Designing a minibinder against Phalera flavescens lysozyme

The target was lysozyme from Phalera flavescens: MSLHSLTAALLFCWLMTAVRCSSEYAALWTDDDGDTGPLSAACMRCICETTTGVSVPAGGALFNISYTYWAYAFGISGSEQRDEYNACVSSPWCAARTVQHNMRLFLPECVRRSPQRAPCETALALHTFGAQAACLRELDVGVRTRLRTCLDRQVQQWLTTNVN

The starting binder was: MKILEVFGAFVDLGGDYNPKLLAELLKKVKENKKNGIKFKDGTTVEEVKKSPEFKALKEAVEKDDSSPELKELLKEIEA

This is the structural model for those sequences.
């Protein structure tokens, strides 16, 4: 095997271990009571892609979750729990659970306060700005467009592959 | 991706949904209802009609005065 053939094989293997935004993370999300989270698999995937891109390298963190976001999602106060935070957000499964937990707490109020705004757009605003600002703060138009395009793509792909 | 996840995506779009794509989806549900067949993922038309995603989408379409085709398709699916 030549040197550049070995390099290509190693790059291919490295890319195969990347962590991808996947609807499977949303489909596997249940809380301890067996309930699924409030966001659909499509919305979770599109928030993931809009915030961190379609994939990150192995060991990278999806959703770009801050400590404060994580702490609010799980009702954590008092002494800083950095090791627990780092362990959670570096796991794509735990990161997606953090997002769903945050939305369970804050999304219903923001949807009620902004009934004209699309629910997934409100969720992305919550994810981006935090619970206090998100209900009234508009996302950048480019970000809104990318989110809408991602959601439309999910639908278009299904319709194309399910033609009889 | 399952048909209920597709309905979830429309719910997530709220008022920003593409009515042409939604009409295509609803025509597929109507066709499967008429022919008595399941979707490829095993979901039945009755499961779609009972789903929270479908109920939420129906409510959103009923509030939208500009979409008589969608309302007619929903009426036909419910019948």
């Amino acid at each position: 095997m030549s040197l550049h053939s070995l390099t290509a094989a190693l790059l291919f293997c490295w890319l195969m271990t990347a962590v991808r935004c996947s609807s499977e993370y949303a489909a596997l999300w249940t809380d301890d009571d067996g309930d699924t989270g409030p966001l659909s698999a499509a919305c979770m995937r599109c928030i993931c892609e809009t915030t961190t891109g379609v994939s990150v390298p192995a060991g990278g963190a999806l959703f770009n979750i801050s400590y404060t976001y994580w702490a609010y999602a799980f009702g954590i106060s008092g002494s800083e729990q950095r090791d627990e935070y780092n362990a959670c957000v570096s796991s794509p499964w735990c990161a997606a659970r953090t997002v769903q937990h945050n939305m369970r707490l804050f999304l219903p109020e923001c949807v009620r306060r902004s009934p004209q705004r699309a629910p997934c757009e409100t969720a992305l605003a919550l994810h981006t700005f935090g619970a206090q600002a998100a209900c009234l703060r508009e996302l950048d138009v480019g970000v809104r467009t990318r989110l809408r395009t991602c959601l439309d793509r999910q639908v278009q792909q299904w319709l194309t592959t399910n033609v009889n | 991706m399952k048909i209920l996840e597709v309905f979830g995506a429309f719910v997530d779009l709220g008022g920003d949904y593409n009515p042409k794509l939604l009409a295509e989806l609803l025509k597929k549900v109507k066709e499967n209802k008429k022919n008595g067949i399941k979707f490829k993922d095993g979901t039945t038309v009755e499961e779609v009609k009972k789903s929270p995603e479908f109920k939420a989408l129906k409510e959103a379409v009923e509030k939208d005065d500009s979409s008589p085709e969608l309302k007619e398709l929903l009426k036909e699916i419910e019948a």

All structures and effects described here are model-based predictions, untested by experiment.

The first variant was D12K/E24F. Binder D12 hydrogen-bonded to target S40, lay against C43 and C120, and made a main-chain hydrogen bond with C120; binder E24 rested on target L159. Predicted affinity decreased. No reliable pose emerged, so neither mutation could be blamed alone, though lysine may have been a poor substitute for a carboxylate accepting a hydrogen bond.

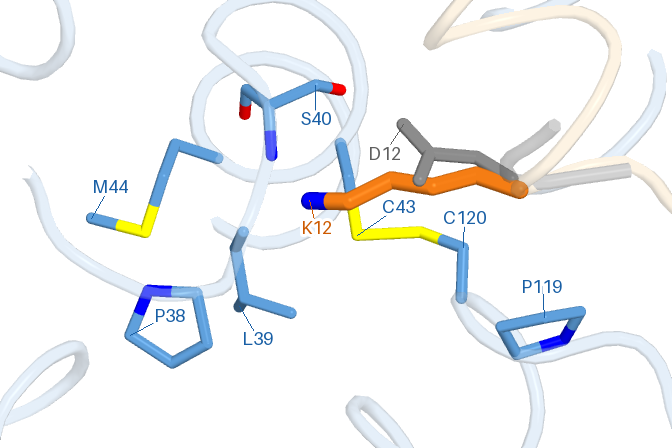
D12K overlaid on the parent's pose near target S40, C43 and C120, with the old side chain gray, the new one orange and target residues blue. Each close-up shows one of several predicted models, with close polar atoms joined by dashes; the text counts only contacts that most of the models share.

N18L/L25V changed a binder loop residue that grazed target D152 and a helix 2 leucine that packed against target W158. The predicted effect on binding was detrimental. The complex could not be modelled with confidence, but the shorter valine may have fallen short of the tryptophan.

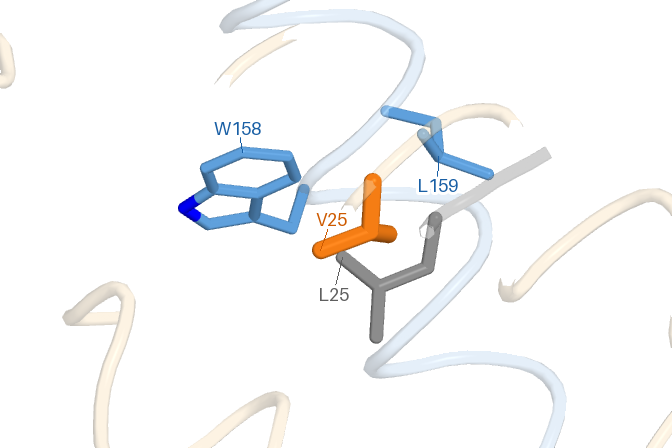
L25V beside target W158 and L159.

G14L added a side chain in the loop after binder helix 1, where glycine just brushed target A118 and P119. Predicted binding went down. With no trustworthy pose, I can only infer that leucine lacked room, or that the loop needed a backbone conformation easiest for glycine.

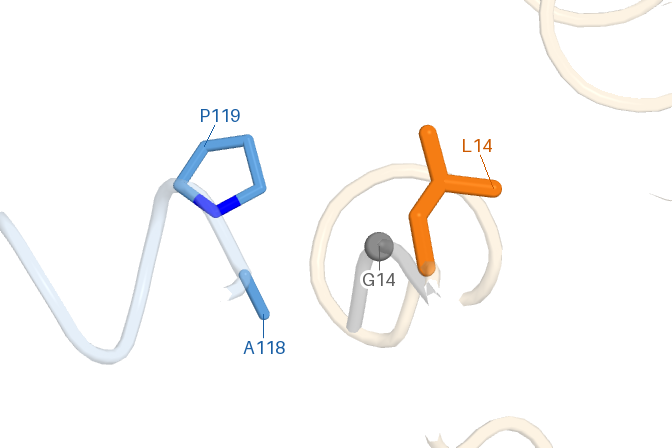
G14L beside target A118 and P119.

I3S/L25F altered binder residues in helices 1 and 2 that both leaned on target W158. This variant was dropped, being predicted to bind far worse. Its placement was uncertain; serine would remove hydrophobic surface from around the indole, while phenylalanine might crowd it.

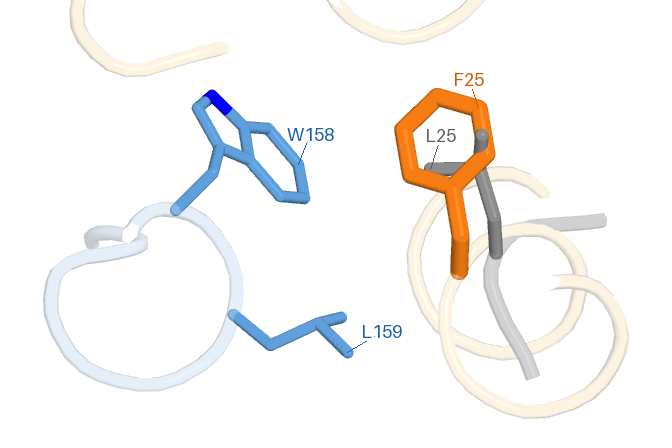
L25F near target W158 and L159.

L25W/K28M again changed binder L25, next to target W158, along with binder K28, which touched target W158 and N162 and hydrogen-bonded to the N162 backbone. The binder was expected to stick far less well than the parent, and had no convincing pose. Smaller and larger replacements for L25 had now both lost, suggesting a snug fit, although each came with another mutation.

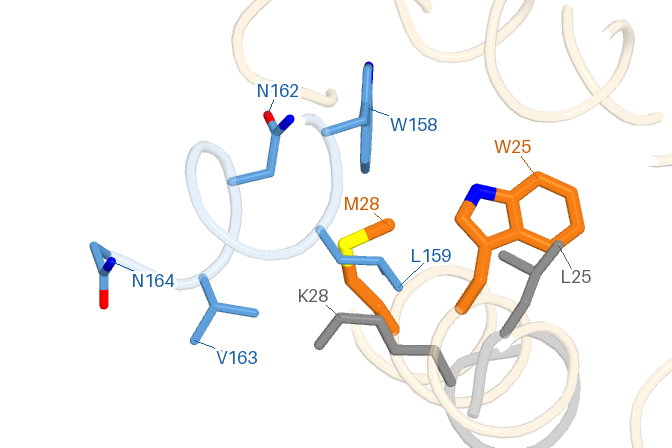
L25W/K28M near target W158, L159 and N162.

L13Q put a polar side chain in binder helix 1, where leucine packed against target R148 and L151. Predicted affinity increased, and this became the parent. Q13 kept L151 but left R148. Elsewhere, binder L21 reached target D152, binder K28 exchanged its packing on target N162 for L159, and binder N32 hydrogen-bonded to target N164. Glutamine probably suited a site bordered by charges while still covering L151.

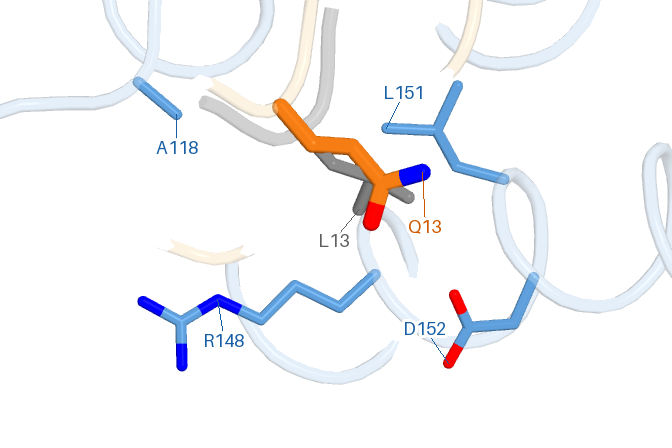
L13Q among target R148, L151 and D152.

E24D shortened the binder glutamate lying on target L159. The computed effect on binding was neutral, and the parent was retained. Aspartate still touched L159, so the extra methylene apparently mattered little.

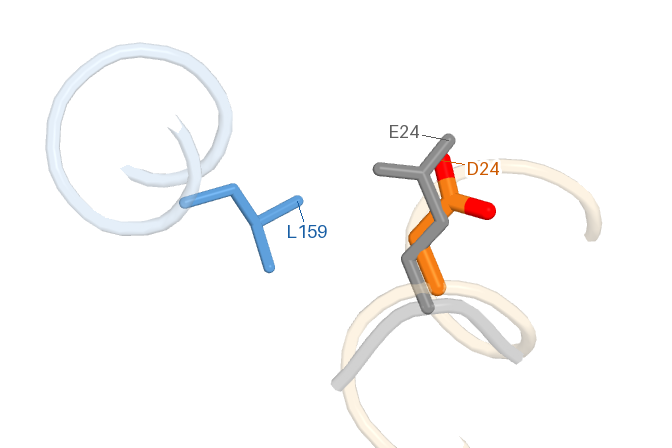
E24D beside target L159.

G8K/E24K placed lysines at binder G8, in helix 1 and barely reaching target S40, and at binder E24, on target L159. Predicted binding went up sharply, and both mutations were carried forward. K8 lay along target L39 and S40 and hydrogen-bonded to T36 and the G37 backbone, whereas K24 only skimmed target L159 and V163. Binder E5 gained a hydrogen bond to the target A41 backbone, and binder Q13 one to target D152. Wider coverage of the target loop may have helped, as may added positive charge near its acidic residues, but the mutations' shares were unresolved.

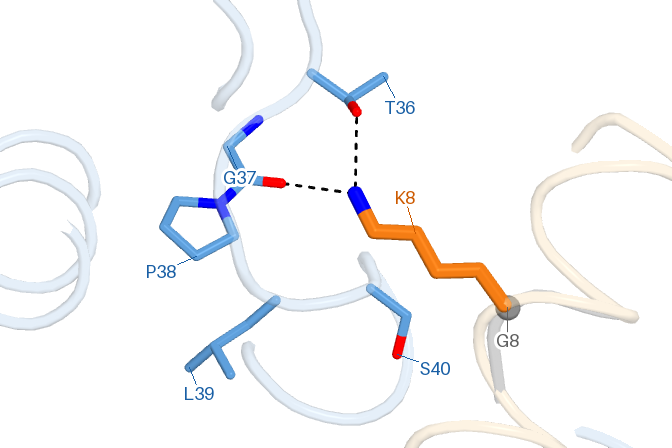
G8K along the target loop from T36 to S40.

K8A/K40E removed that lysine from the target's T36–S40 loop and reversed the charge of binder K40, which hydrogen-bonded to the target T161 backbone. The prediction was no real gain or loss, so the parent stayed. A8 barely reached target S40, E40 only grazed target N162, and binder E5 lost its hydrogen bond. The contacts did not explain this tolerance, which argued against crediting K8's hydrogen bonds with the earlier gain.

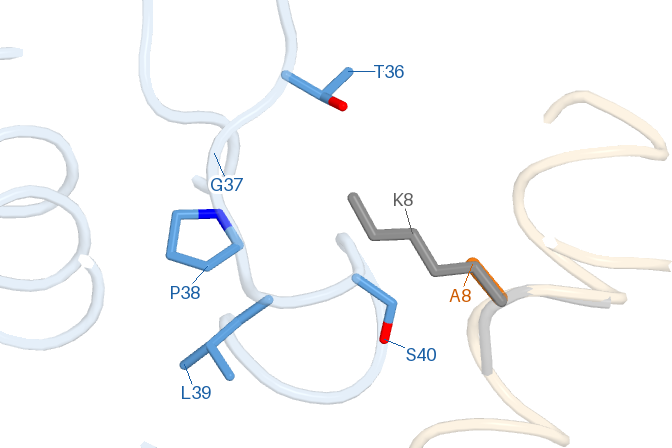
K8A beside target residues T36 to S40.

In D16Y/A60K, binder loop residue D16 had formed a salt bridge with target R148 but also sat near the like charge of target E121; A60, in binder helix 4, had no lasting target contact. The binder was predicted to stick better and became the parent. Y16 packed against R148, while K60 stayed off the interface. Tyrosine plausibly relieved repulsion from E121 while offering the arginine an aromatic face, though an indirect contribution from K60 remained possible.

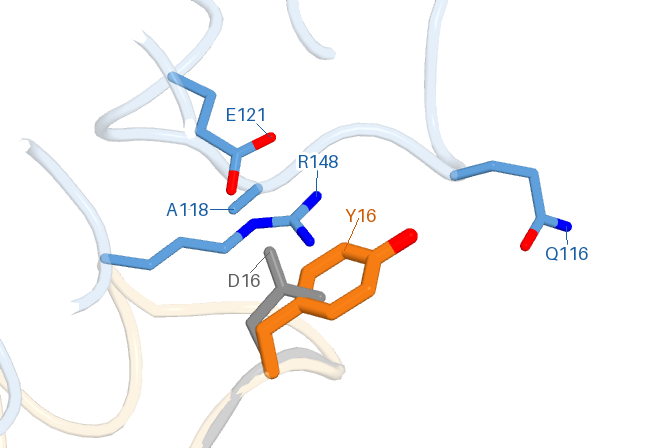
D16Y near target E121 and R148.

N35G/L57V changed residues in binder helices 2 and 4, neither in steady contact with the target. Predicted affinity was maintained, and the parent was kept. The replacements also stayed clear of the target, consistent with their small effect.

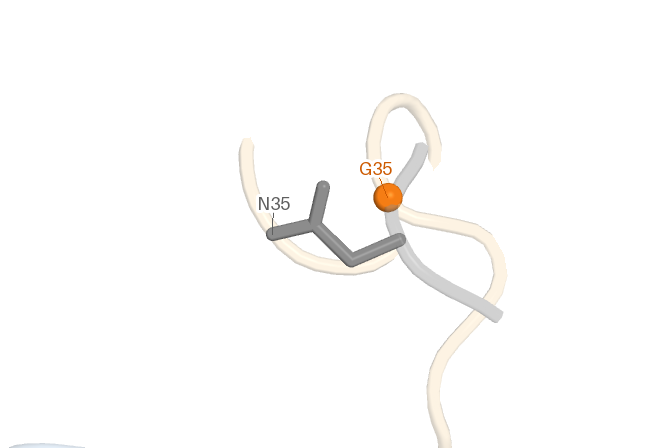
N35G, with no target residue close enough to draw.

D12E/L21A lengthened the binder aspartate that engaged target S40, C43 and C120, and trimmed the helix 2 leucine lying on target V155, Q156 and L159. The modelled effect on binding was favorable, and both mutations entered the parent. E12 kept the hydrogen bonds to S40's side chain and backbone and to the C120 backbone, and packed on S40 instead of C43. A21 barely met the target. Binder M1, E5 and K40 gained packing on target A42, S40 and N162, respectively, while binder Q13 lost its bond to target D152. A longer acid and a smaller neighbor on helix 2 may together have let the binder settle differently.

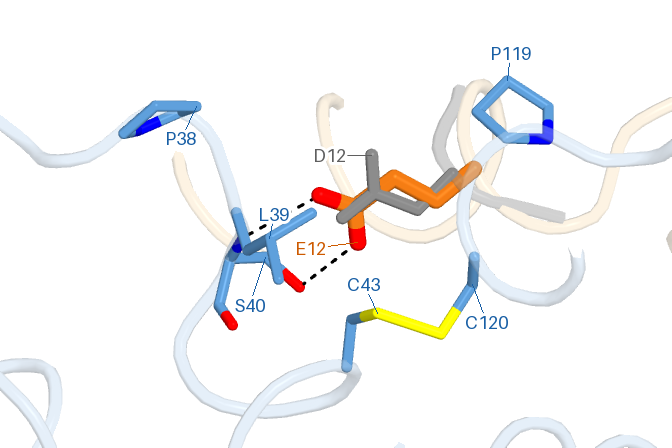
D12E among target S40, C43 and C120.

E12R/G14I replaced the binder glutamate bonded to target S40 and C120, and the binder glycine skirting target A118 and P119. Predicted binding went down steeply, and no dependable pose was found. The result echoed the earlier losses with a positive charge at position 12 and a bulky residue at 14, so either could have been responsible.

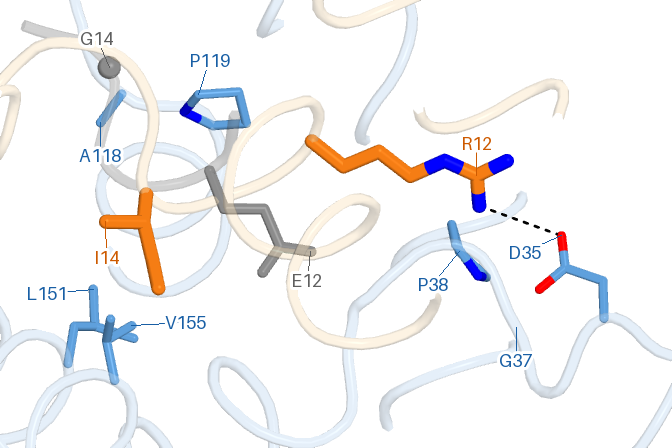
E12R/G14I near target P38, A118 and P119.

E12F/Y16E changed that same binder glutamate at target S40 and C120, plus the binder tyrosine on target R148. The variant was set aside, with much weaker predicted binding. F12 lay on target A118 and P119 without the former hydrogen bonds, E16 made no steady contact, and binder E5 and K8 lost their bonds to the target backbone. Phenylalanine probably could not replace the polar anchor, and an acid at 16 may have been unwelcome near target E121.

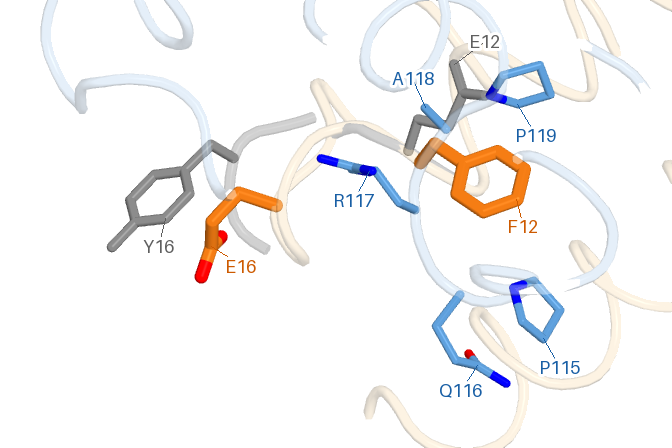
E12F/Y16E near target A118 and P119, with the old binder overlaid on the new pose.

M1Y/Q13Y introduced tyrosines at binder M1, which packed on target A42 and W158 and bonded to W158 through its backbone, and at binder Q13, on target L151. The binder was predicted to stick much less well than the parent. Y1 still touched W158 but lost the hydrogen bond and A42, while Y13 touched both L151 and V155. The rigid rings may have fitted worse than the flexible originals, despite the added packing at 13.

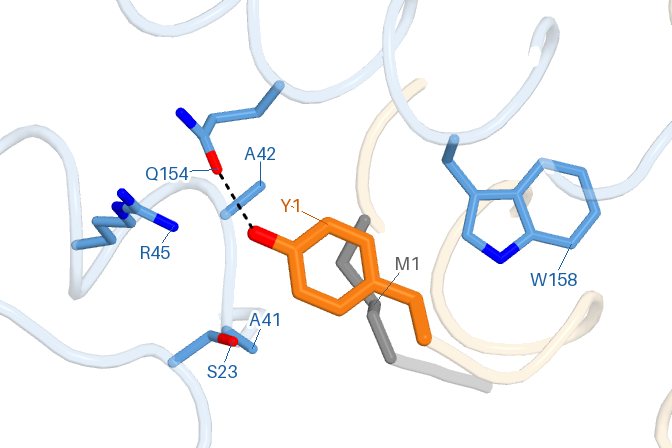
M1Y near target A42, Q154 and W158.

E53I made a position in binder helix 4 hydrophobic; the glutamate had no persistent target contact. Predicted affinity was essentially unchanged, and the parent stood. Isoleucine did not engage the target either, which probably explained the indifference.

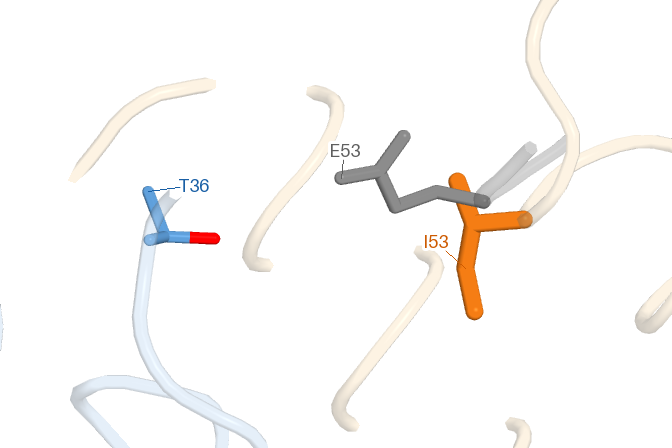
E53I with target T36.

The best design overall was the D12E/L21A variant, carrying G8K/D12E/L13Q/D16Y/L21A/E24K/A60K relative to the start. It had a confidently modelled interface and was predicted to bind far better than the starting binder.

Its sequence was: MKILEVFKAFVEQGGYYNPKALAKLLKKVKENKKNGIKFKDGTTVEEVKKSPEFKALKEKVEKDDSSPELKELLKEIEA

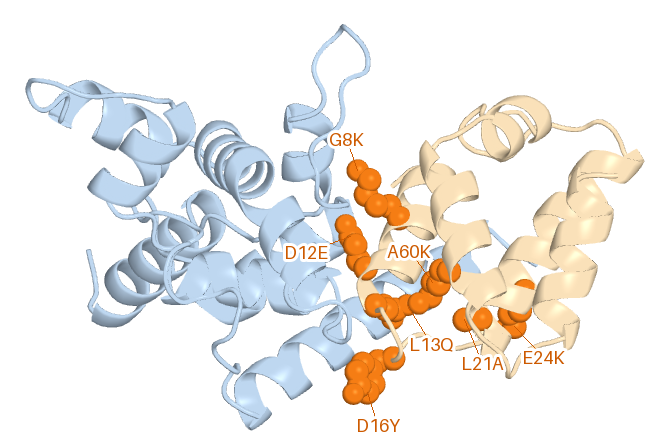
The final complex, with the target pale blue, the binder pale orange and side chains that differ from the start as orange spheres.

Against this target, the predictions favored a hydrophobic patch paired with a polar anchor. Binder M1, I3, V6 and L25 surrounded target W158, and binder F10 covered target V155, although V6 and F10 were never varied. The anchor was an acid at binder position 12, glutamate in the best design, hydrogen-bonding to target S40 while its main chain paired with C120. Nearby, the preferred binder residues were glutamine at 13 against target L151, glycine at 14, and tyrosine at 16 against target R148. Binder K8 extended the interface along the target loop but appeared replaceable, and position 21 did not need a large side chain.

The predictions disfavored basic or aromatic residues at binder position 12, bulk at 14, a return to an acid at 16, resizing L25, serine at 3, and paired tyrosines at 1 and 13. Of these warnings, only the one at position 14 was supported by a mutation tried alone.